Binder design against an NlpC/P60 family protein

The surface our binder covers takes in a helix of the target, the loop that follows it, and some nearby strands, presenting a mix of hydrophobic and charged side chains. The target is an NlpC/P60 family protein from Bradyrhizobium erythrophlei, and the binder is a 69-residue minibinder with three helices.

Target sequence: MRKTVCTVTLLLLASPQAQAHPHHHHRHQFLNAMASFNGDVQMDERIVSSRPSGCPHAFCGCEASLFRFGRIIPQLNLASNWRRFPHGAPAPGMAAVRSGHVMILQSQVARDIWYVHDGNSGGHVTREHPRSIAGYTIVDPGSASFALR

Starting binder: MSEAARERFLDRNFDRFRALLRANGLPSLSDKQVRVGLAMLFEEVNDDRAAKGLPPTDDPDIIFAYAFN

Every structure and binding outcome here is a computer prediction, not a measurement. Each step makes its mutations in the best design so far, the parent, and is compared with it.

1. Q: How does the Q33S, V36W variant bind compared with the starting design? A: It is predicted to bind far more weakly, so the parent stays. In the binder's second helix, Q33 lies against target F37 and M43, and V36 against target M43 and P130. The variant has no reliable modelled position, so its contacts cannot be read. Tryptophan may be too bulky and serine too short, but we cannot separate the two.

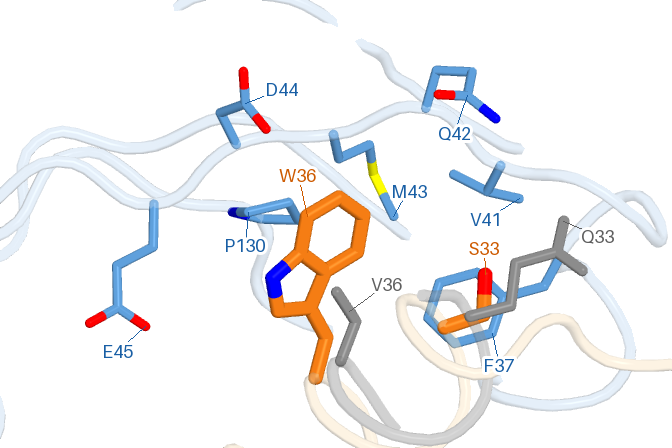
Q33S and V36W near target F37, M43 and P130, with old side chains gray, new ones orange and target residues blue. Each close-up shows one of several predicted models, with close polar atoms joined by dashes; the text follows the consensus of the predictions, so the two can differ.

2. Q: Consider Q33E with N69D. Do they raise, lower or preserve binding? A: They raise predicted binding, and both are carried forward. Binder E33 keeps glutamine's packing on target F37 and M43 and adds a hydrogen bond to the backbone of target G39. At the binder's tail, D69 retains a backbone hydrogen bond to target R27, whose positive charge may favor an acidic neighbor. Either mutation could be responsible.

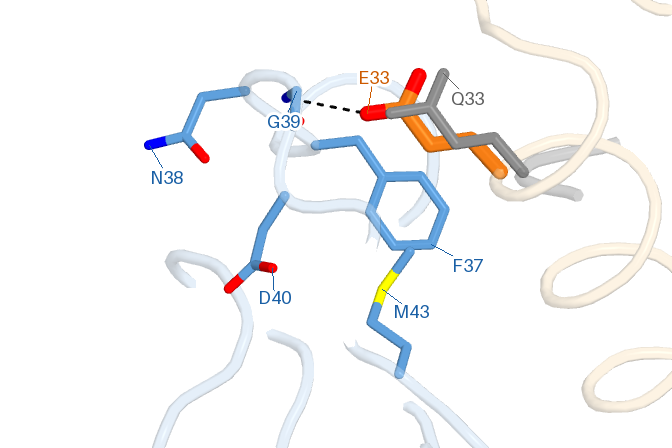
Q33E beside target F37, G39 and M43.

3. Q: Does M40V make the binder bind better? A: Yes, predicted binding goes up, and V40 joins the parent. In the second helix, methionine reaches target F30, F37, I113, P130 and R131, whereas valine touches I113, P130 and S132. Binder E44 now hydrogen-bonds to target S132, and binder D47 packs on target R98, although binder D48 loses its salt bridge there. The compact side chain may let the helix settle more comfortably.

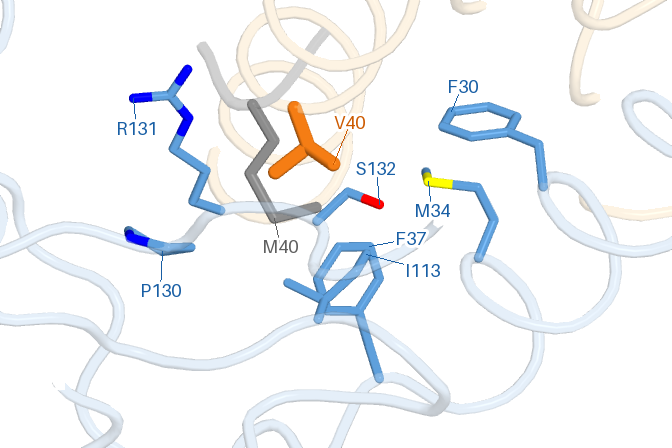
M40V among target F30, F37, I113, P130 and S132.

4. Q: How is binding affected by V36L? A: It falls sharply in the prediction, and valine stays. Binder V36 nestles among target F37, M43 and P130. Leucine keeps the last two but loses F37, and binder K32 stops packing on target M43. Together with the tryptophan variant, this suggests a snug site with little room for anything larger than valine.

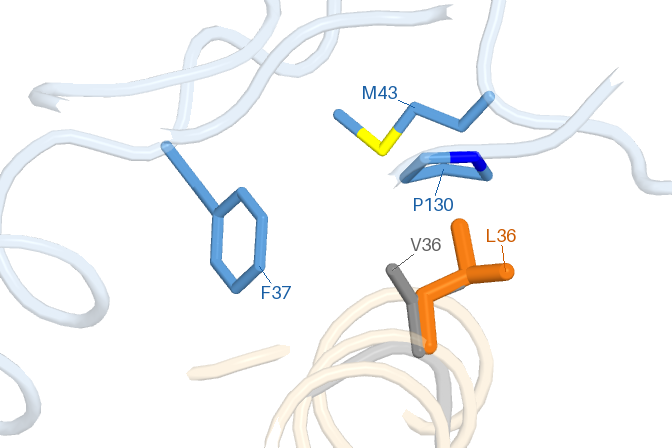
V36L with target F37, M43 and P130.

5. Q: Would passing over E7Q mean missing a better binder? A: No, predicted binding is about the same, and the parent is unchanged. Binder E7, in the first helix, sits near the like-charged target E45. Glutamine removes that repulsion but makes only faint contact. Charges at an exposed edge are screened by water, which may be why it matters so little.

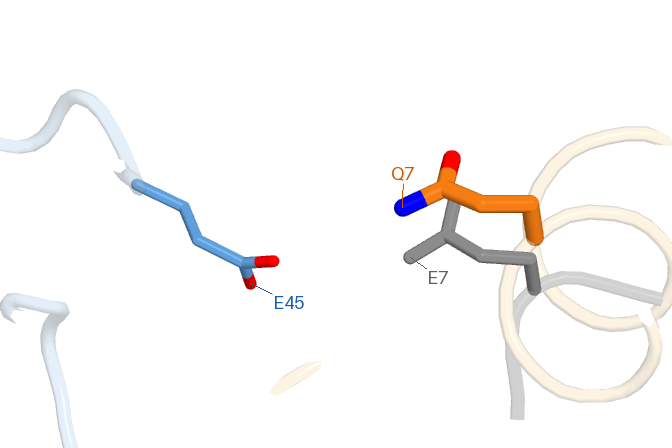
E7Q near target E45.

6. Q: How does the E44M variant compare with the parent? A: It is expected to bind about equally well and is not adopted. In the second helix, binder E44 packs on target S132 and hydrogen-bonds to it. Methionine gives up the bond, keeps the packing and also reaches target F30, while binder D47 stops packing on target R98. The hydrophobic gain seems to balance the losses.

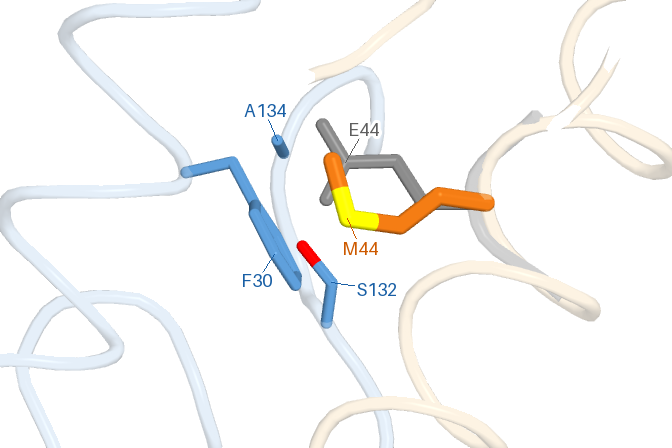
E44M with target F30, S132 and A134.

7. Q: What does K32A do to binding? A: It lowers predicted binding, so lysine remains. Early in the second helix, binder K32 does two jobs: its hydrocarbon stem rests on target M43, and its charged tip forms a salt bridge with target D44. Alanine is too short for either and makes no lasting contact, which probably explains the decline.

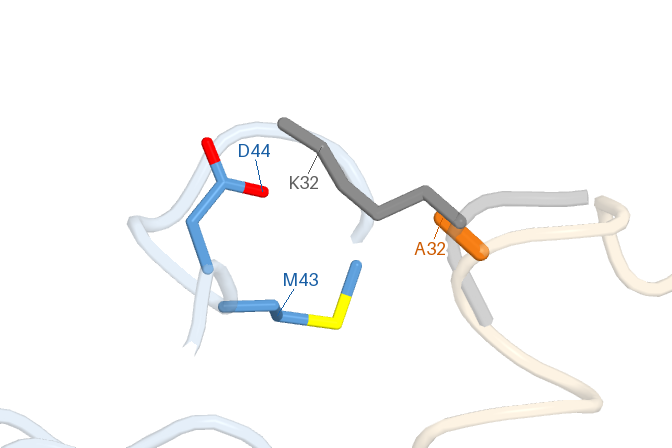
K32A opposite target M43 and D44.

8. Q: Do L21I and L26A together improve binding? A: No, the variant is predicted to bind worse and is set aside. In the first helix, binder I21 touches target M34 just as leucine does. In the following binder loop, L26 covers target M34 and A35, but alanine reaches only M34. A few contacts appear elsewhere, including binder L29 on target F37. The reduced cover at 26 may be the cost, though branched isoleucine could also disturb its helix.

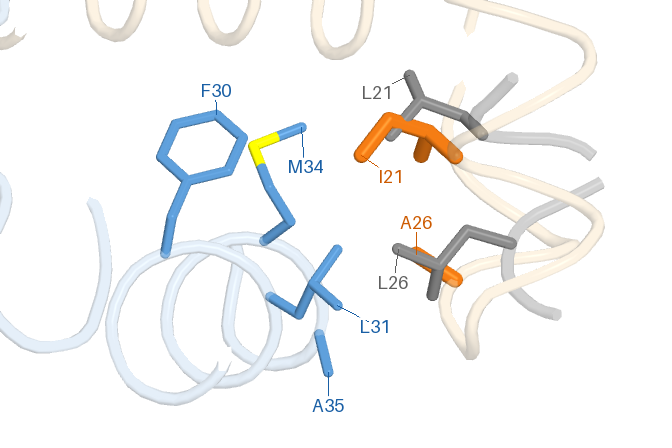
L21I and L26A along target F30, L31, M34 and A35.

9. Q: What is the effect of D47L? A: Modelled binding weakens, and the parent keeps its aspartate. Near the end of the second helix, binder D47 forms salt bridges with target R98 and R131 and a hydrogen bond with target Y136. Leucine can make none of these and only grazes R98. Binder N24 and V40 also lose packing, on target L31 and P130 respectively. This basic patch appears to call for an acidic partner.

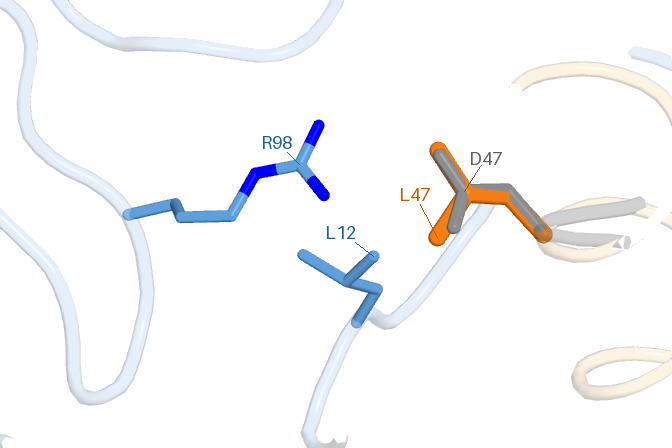
D47L with target R98 and L12, the old binder laid onto the new pose.

10. Q: Would we lose a better binder by skipping R6Y with F68P? A: No, predicted binding drops steeply, and neither is kept. In the first helix, binder R6 trades a salt bridge with target E45 for tyrosine's hydrogen bond. In the third, position 68 moves from target L31 to H26. Binder Y66 loses its hydrogen bond to target H26, and binder A67 leaves target F30. Proline may distort this helix, but the lost salt bridge could matter too.

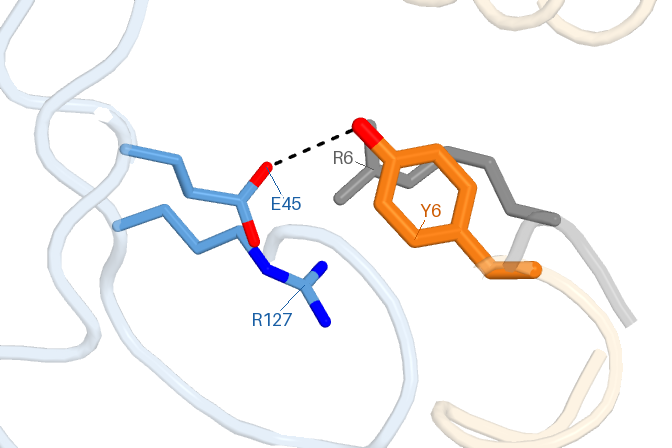
R6Y near target E45 and R127.

11. Q: How does the variant with E33Q and Y66F bind relative to the parent? A: Much the same, by prediction, so the parent stands. Binder 33 packs on target F37 and M43 as either glutamate or glutamine, and the G39 bond of step 2 is no longer seen even in the parent. In the third helix, binder F66 still packs on target H26 but lacks tyrosine's hydrogen bond. Unless the effects cancel, neither the charge nor the hydroxyl seems essential.

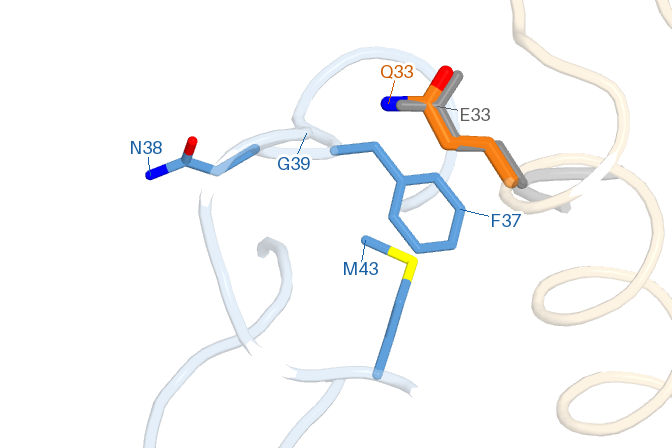
E33Q beside target F37, G39 and M43.

12. Q: Take L26K with A67V. Is binding raised, lowered or preserved? A: The prediction has it lowered, and both are discarded. Binder K26 abandons target M34 and A35 for L31. In the third helix, V67 keeps alanine's contact with target F30 and adds packing and a backbone hydrogen bond to target R27. However, binder Y66 loses its bond to target H26, and binder F68 leaves target L31. A charge on a hydrophobic patch and crowding at 67 are both plausible causes.

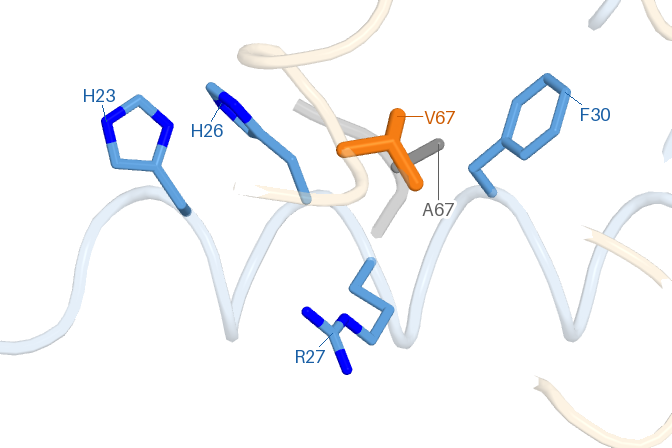
A67V with target H26, R27 and F30.

13. Q: Does F68L give tighter binding? A: No, computed binding stays about level, and F68 is retained. The binder's phenylalanine packs on target L31, while leucine only brushes L31 and R27. Binder E43 loses its salt bridge with target R131 as binder V40 gains packing there, and binder A67 leaves target F30. The contacts do not explain why this costs so little, but the ring at 68 appears dispensable.

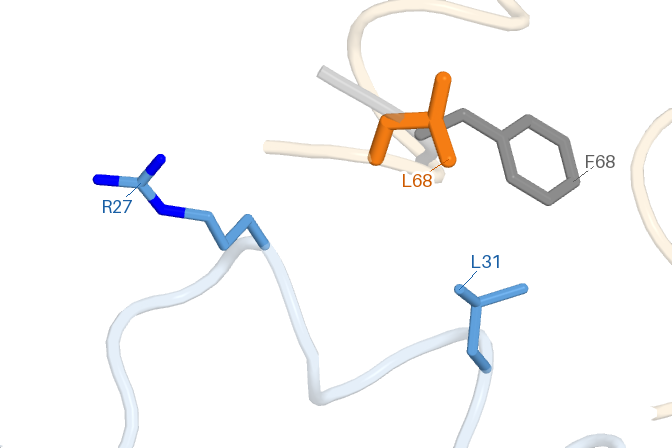
F68L near target R27 and L31, the old binder laid onto the new pose.

14. Q: How does binding respond to L26F and E44P? A: It is predicted to suffer badly, and the parent stays. Binder F26 keeps target M34 and A35 and adds L31, but P44 loses glutamate's hold on target S132. Binder F17, N24 and K32 lose packing as well. Proline lacks the backbone NH that a helix needs, making it a natural suspect, although the larger ring at 26 may also displace its neighbors.

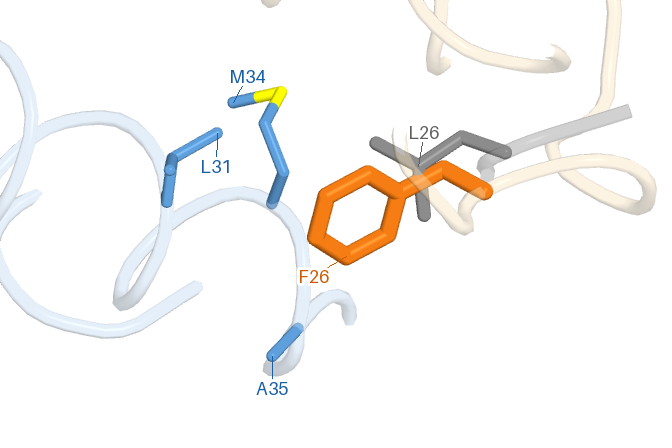
L26F against target L31, M34 and A35.

15. Q: Would leaving out E44M with A67G mean missing a better binder? A: Yes, this variant is predicted to bind better and becomes the parent. Binder M44 again exchanges the hydrogen bond to target S132 for packing on F30 and S132. Where binder A67 rests on target F30, glycine merely skims R27, F30 and L31. Since E44M alone changes little in step 6, A67G appears to make the difference, at least alongside M44. Losing the methyl group may let the binder's tail fit more easily.

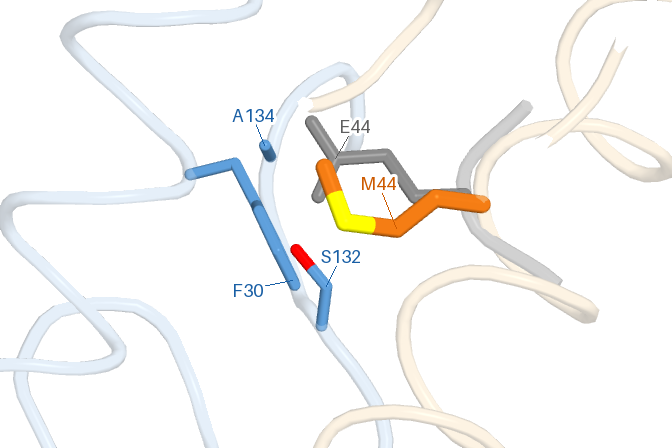
E44M beside target F30, S132 and A134.

16. Q: How does the E43V, D69E variant measure up to the parent? A: It is expected to bind more weakly and is not carried on. In the second helix, binder E43 forms a salt bridge with target R131, which valine hardly reaches. Binder 69 has only glancing contact with target R27 as either acid. The lost salt bridge is the likelier cause, though step 13 loses it without clear harm.

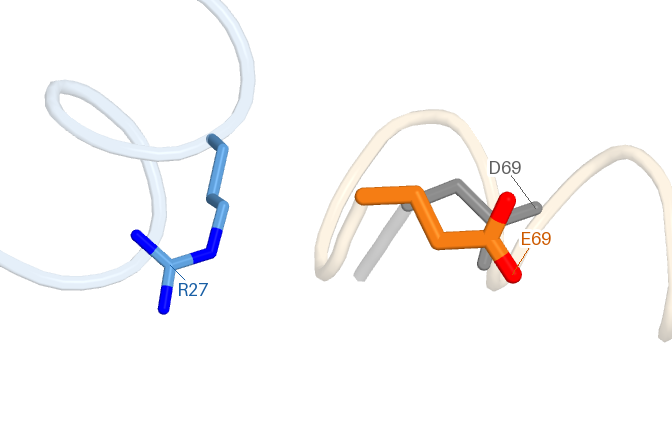
D69E near target R27.

17. Q: Consider Y66E with F68D. Which way does binding go? A: Far down in the prediction, so both aromatic residues stay. Binder Y66 packs on and hydrogen-bonds to target H26, whereas glutamate turns to a salt bridge with target R27. Binder F68 packs on target L31 and makes a backbone hydrogen bond to R27, but aspartate just grazes target H24. Binder N24 also loses its bond to target R27. One new salt bridge apparently cannot replace this packing.

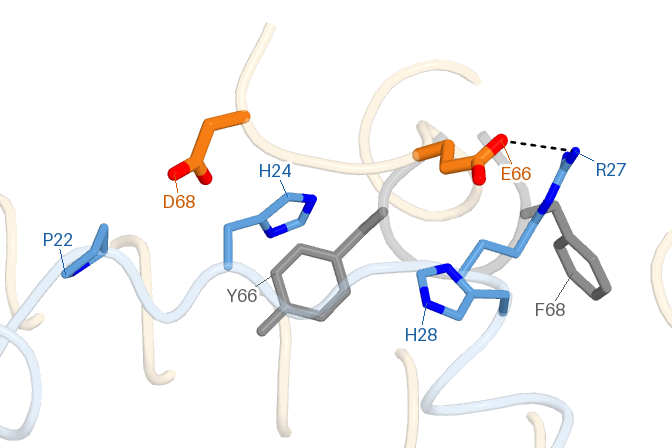
Y66E and F68D near target H24 and R27, the old binder laid onto the new pose.

18. Q: Do N24H and G67A strengthen binding? A: No, modelled binding declines, and the parent is kept. At the end of the first helix, binder H24 preserves asparagine's packing on target L31 but not its hydrogen bond to R27. Binder A67 rests on target F30 again, while binder Y66 loses its bond to target H26. This agrees with a preference for glycine at 67, but the change at 24 may contribute.

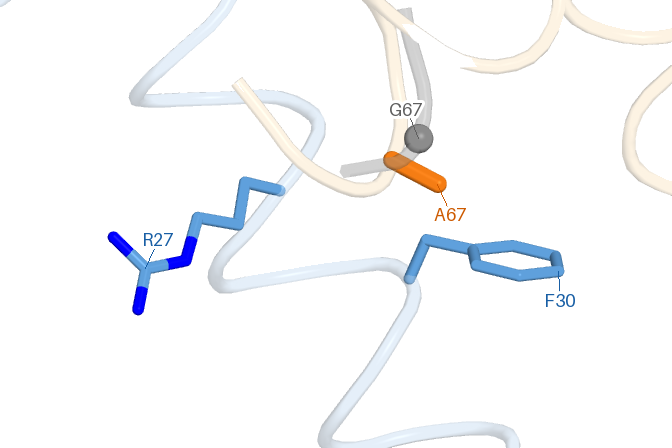
G67A with target R27 and F30.

19. Q: How is binding affected by F17K and V40L? A: It is predicted to be far weaker, and neither is adopted. In the first helix, binder F17 packs on target F30 and M34, while binder V40 meets target I113, P130 and S132. The variant cannot be placed with confidence. Lysine would bring a charge into a hydrophobic patch, and leucine would add bulk where valine outdoes methionine, so either could be to blame.

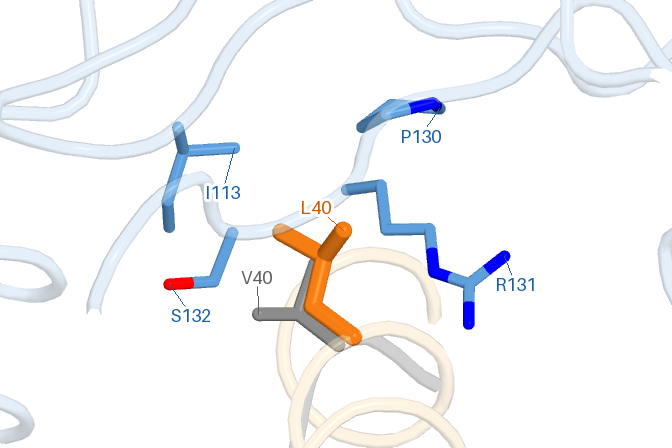
V40L with target I113, P130, R131 and S132, the variant laid onto the earlier design's pose.

The best design overall comes from step 15 and carries Q33E, M40V, E44M, A67G and N69D. It is predicted to bind far better than the starting design, with a confidently modelled interface.

Final binder: MSEAARERFLDRNFDRFRALLRANGLPSLSDKEVRVGLAVLFEMVNDDRAAKGLPPTDDPDIIFAYGFD

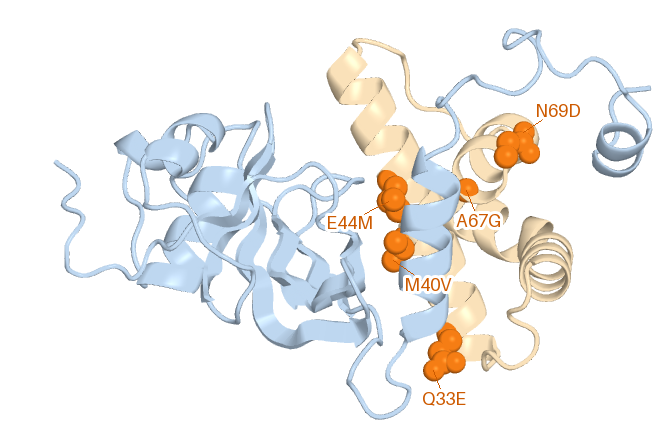
The final complex, with the target pale blue, the binder pale orange and side chains that differ from the start as orange spheres.

So what does this target want? The predictions favor compact valines at binder 36 and 40, facing target F37, M43, I113 and P130. They favor hydrophobic cover over target F30, L31, M34 and A35, supplied by binder F17, L21, L26 and L41, though the evidence here comes from paired mutations or contacts alone. Around that center, they favor lysine at binder 32 for target D44, aspartate at 47 for target R98, R131 and Y136, and probably glutamate at 43 for target R131.

At the binder's tail, the preferred pattern is an aromatic ring at 66 against target H26, glycine at 67 (with methionine at 44), and phenylalanine or leucine at 68. Binder positions 7 and 33 appear to accept glutamate or glutamine. The predictions argue against extra bulk at 36 and 40 and against removing the charged side chains at 32 and 47. Less directly, they discourage prolines in the helices and charges in place of hydrophobic contacts.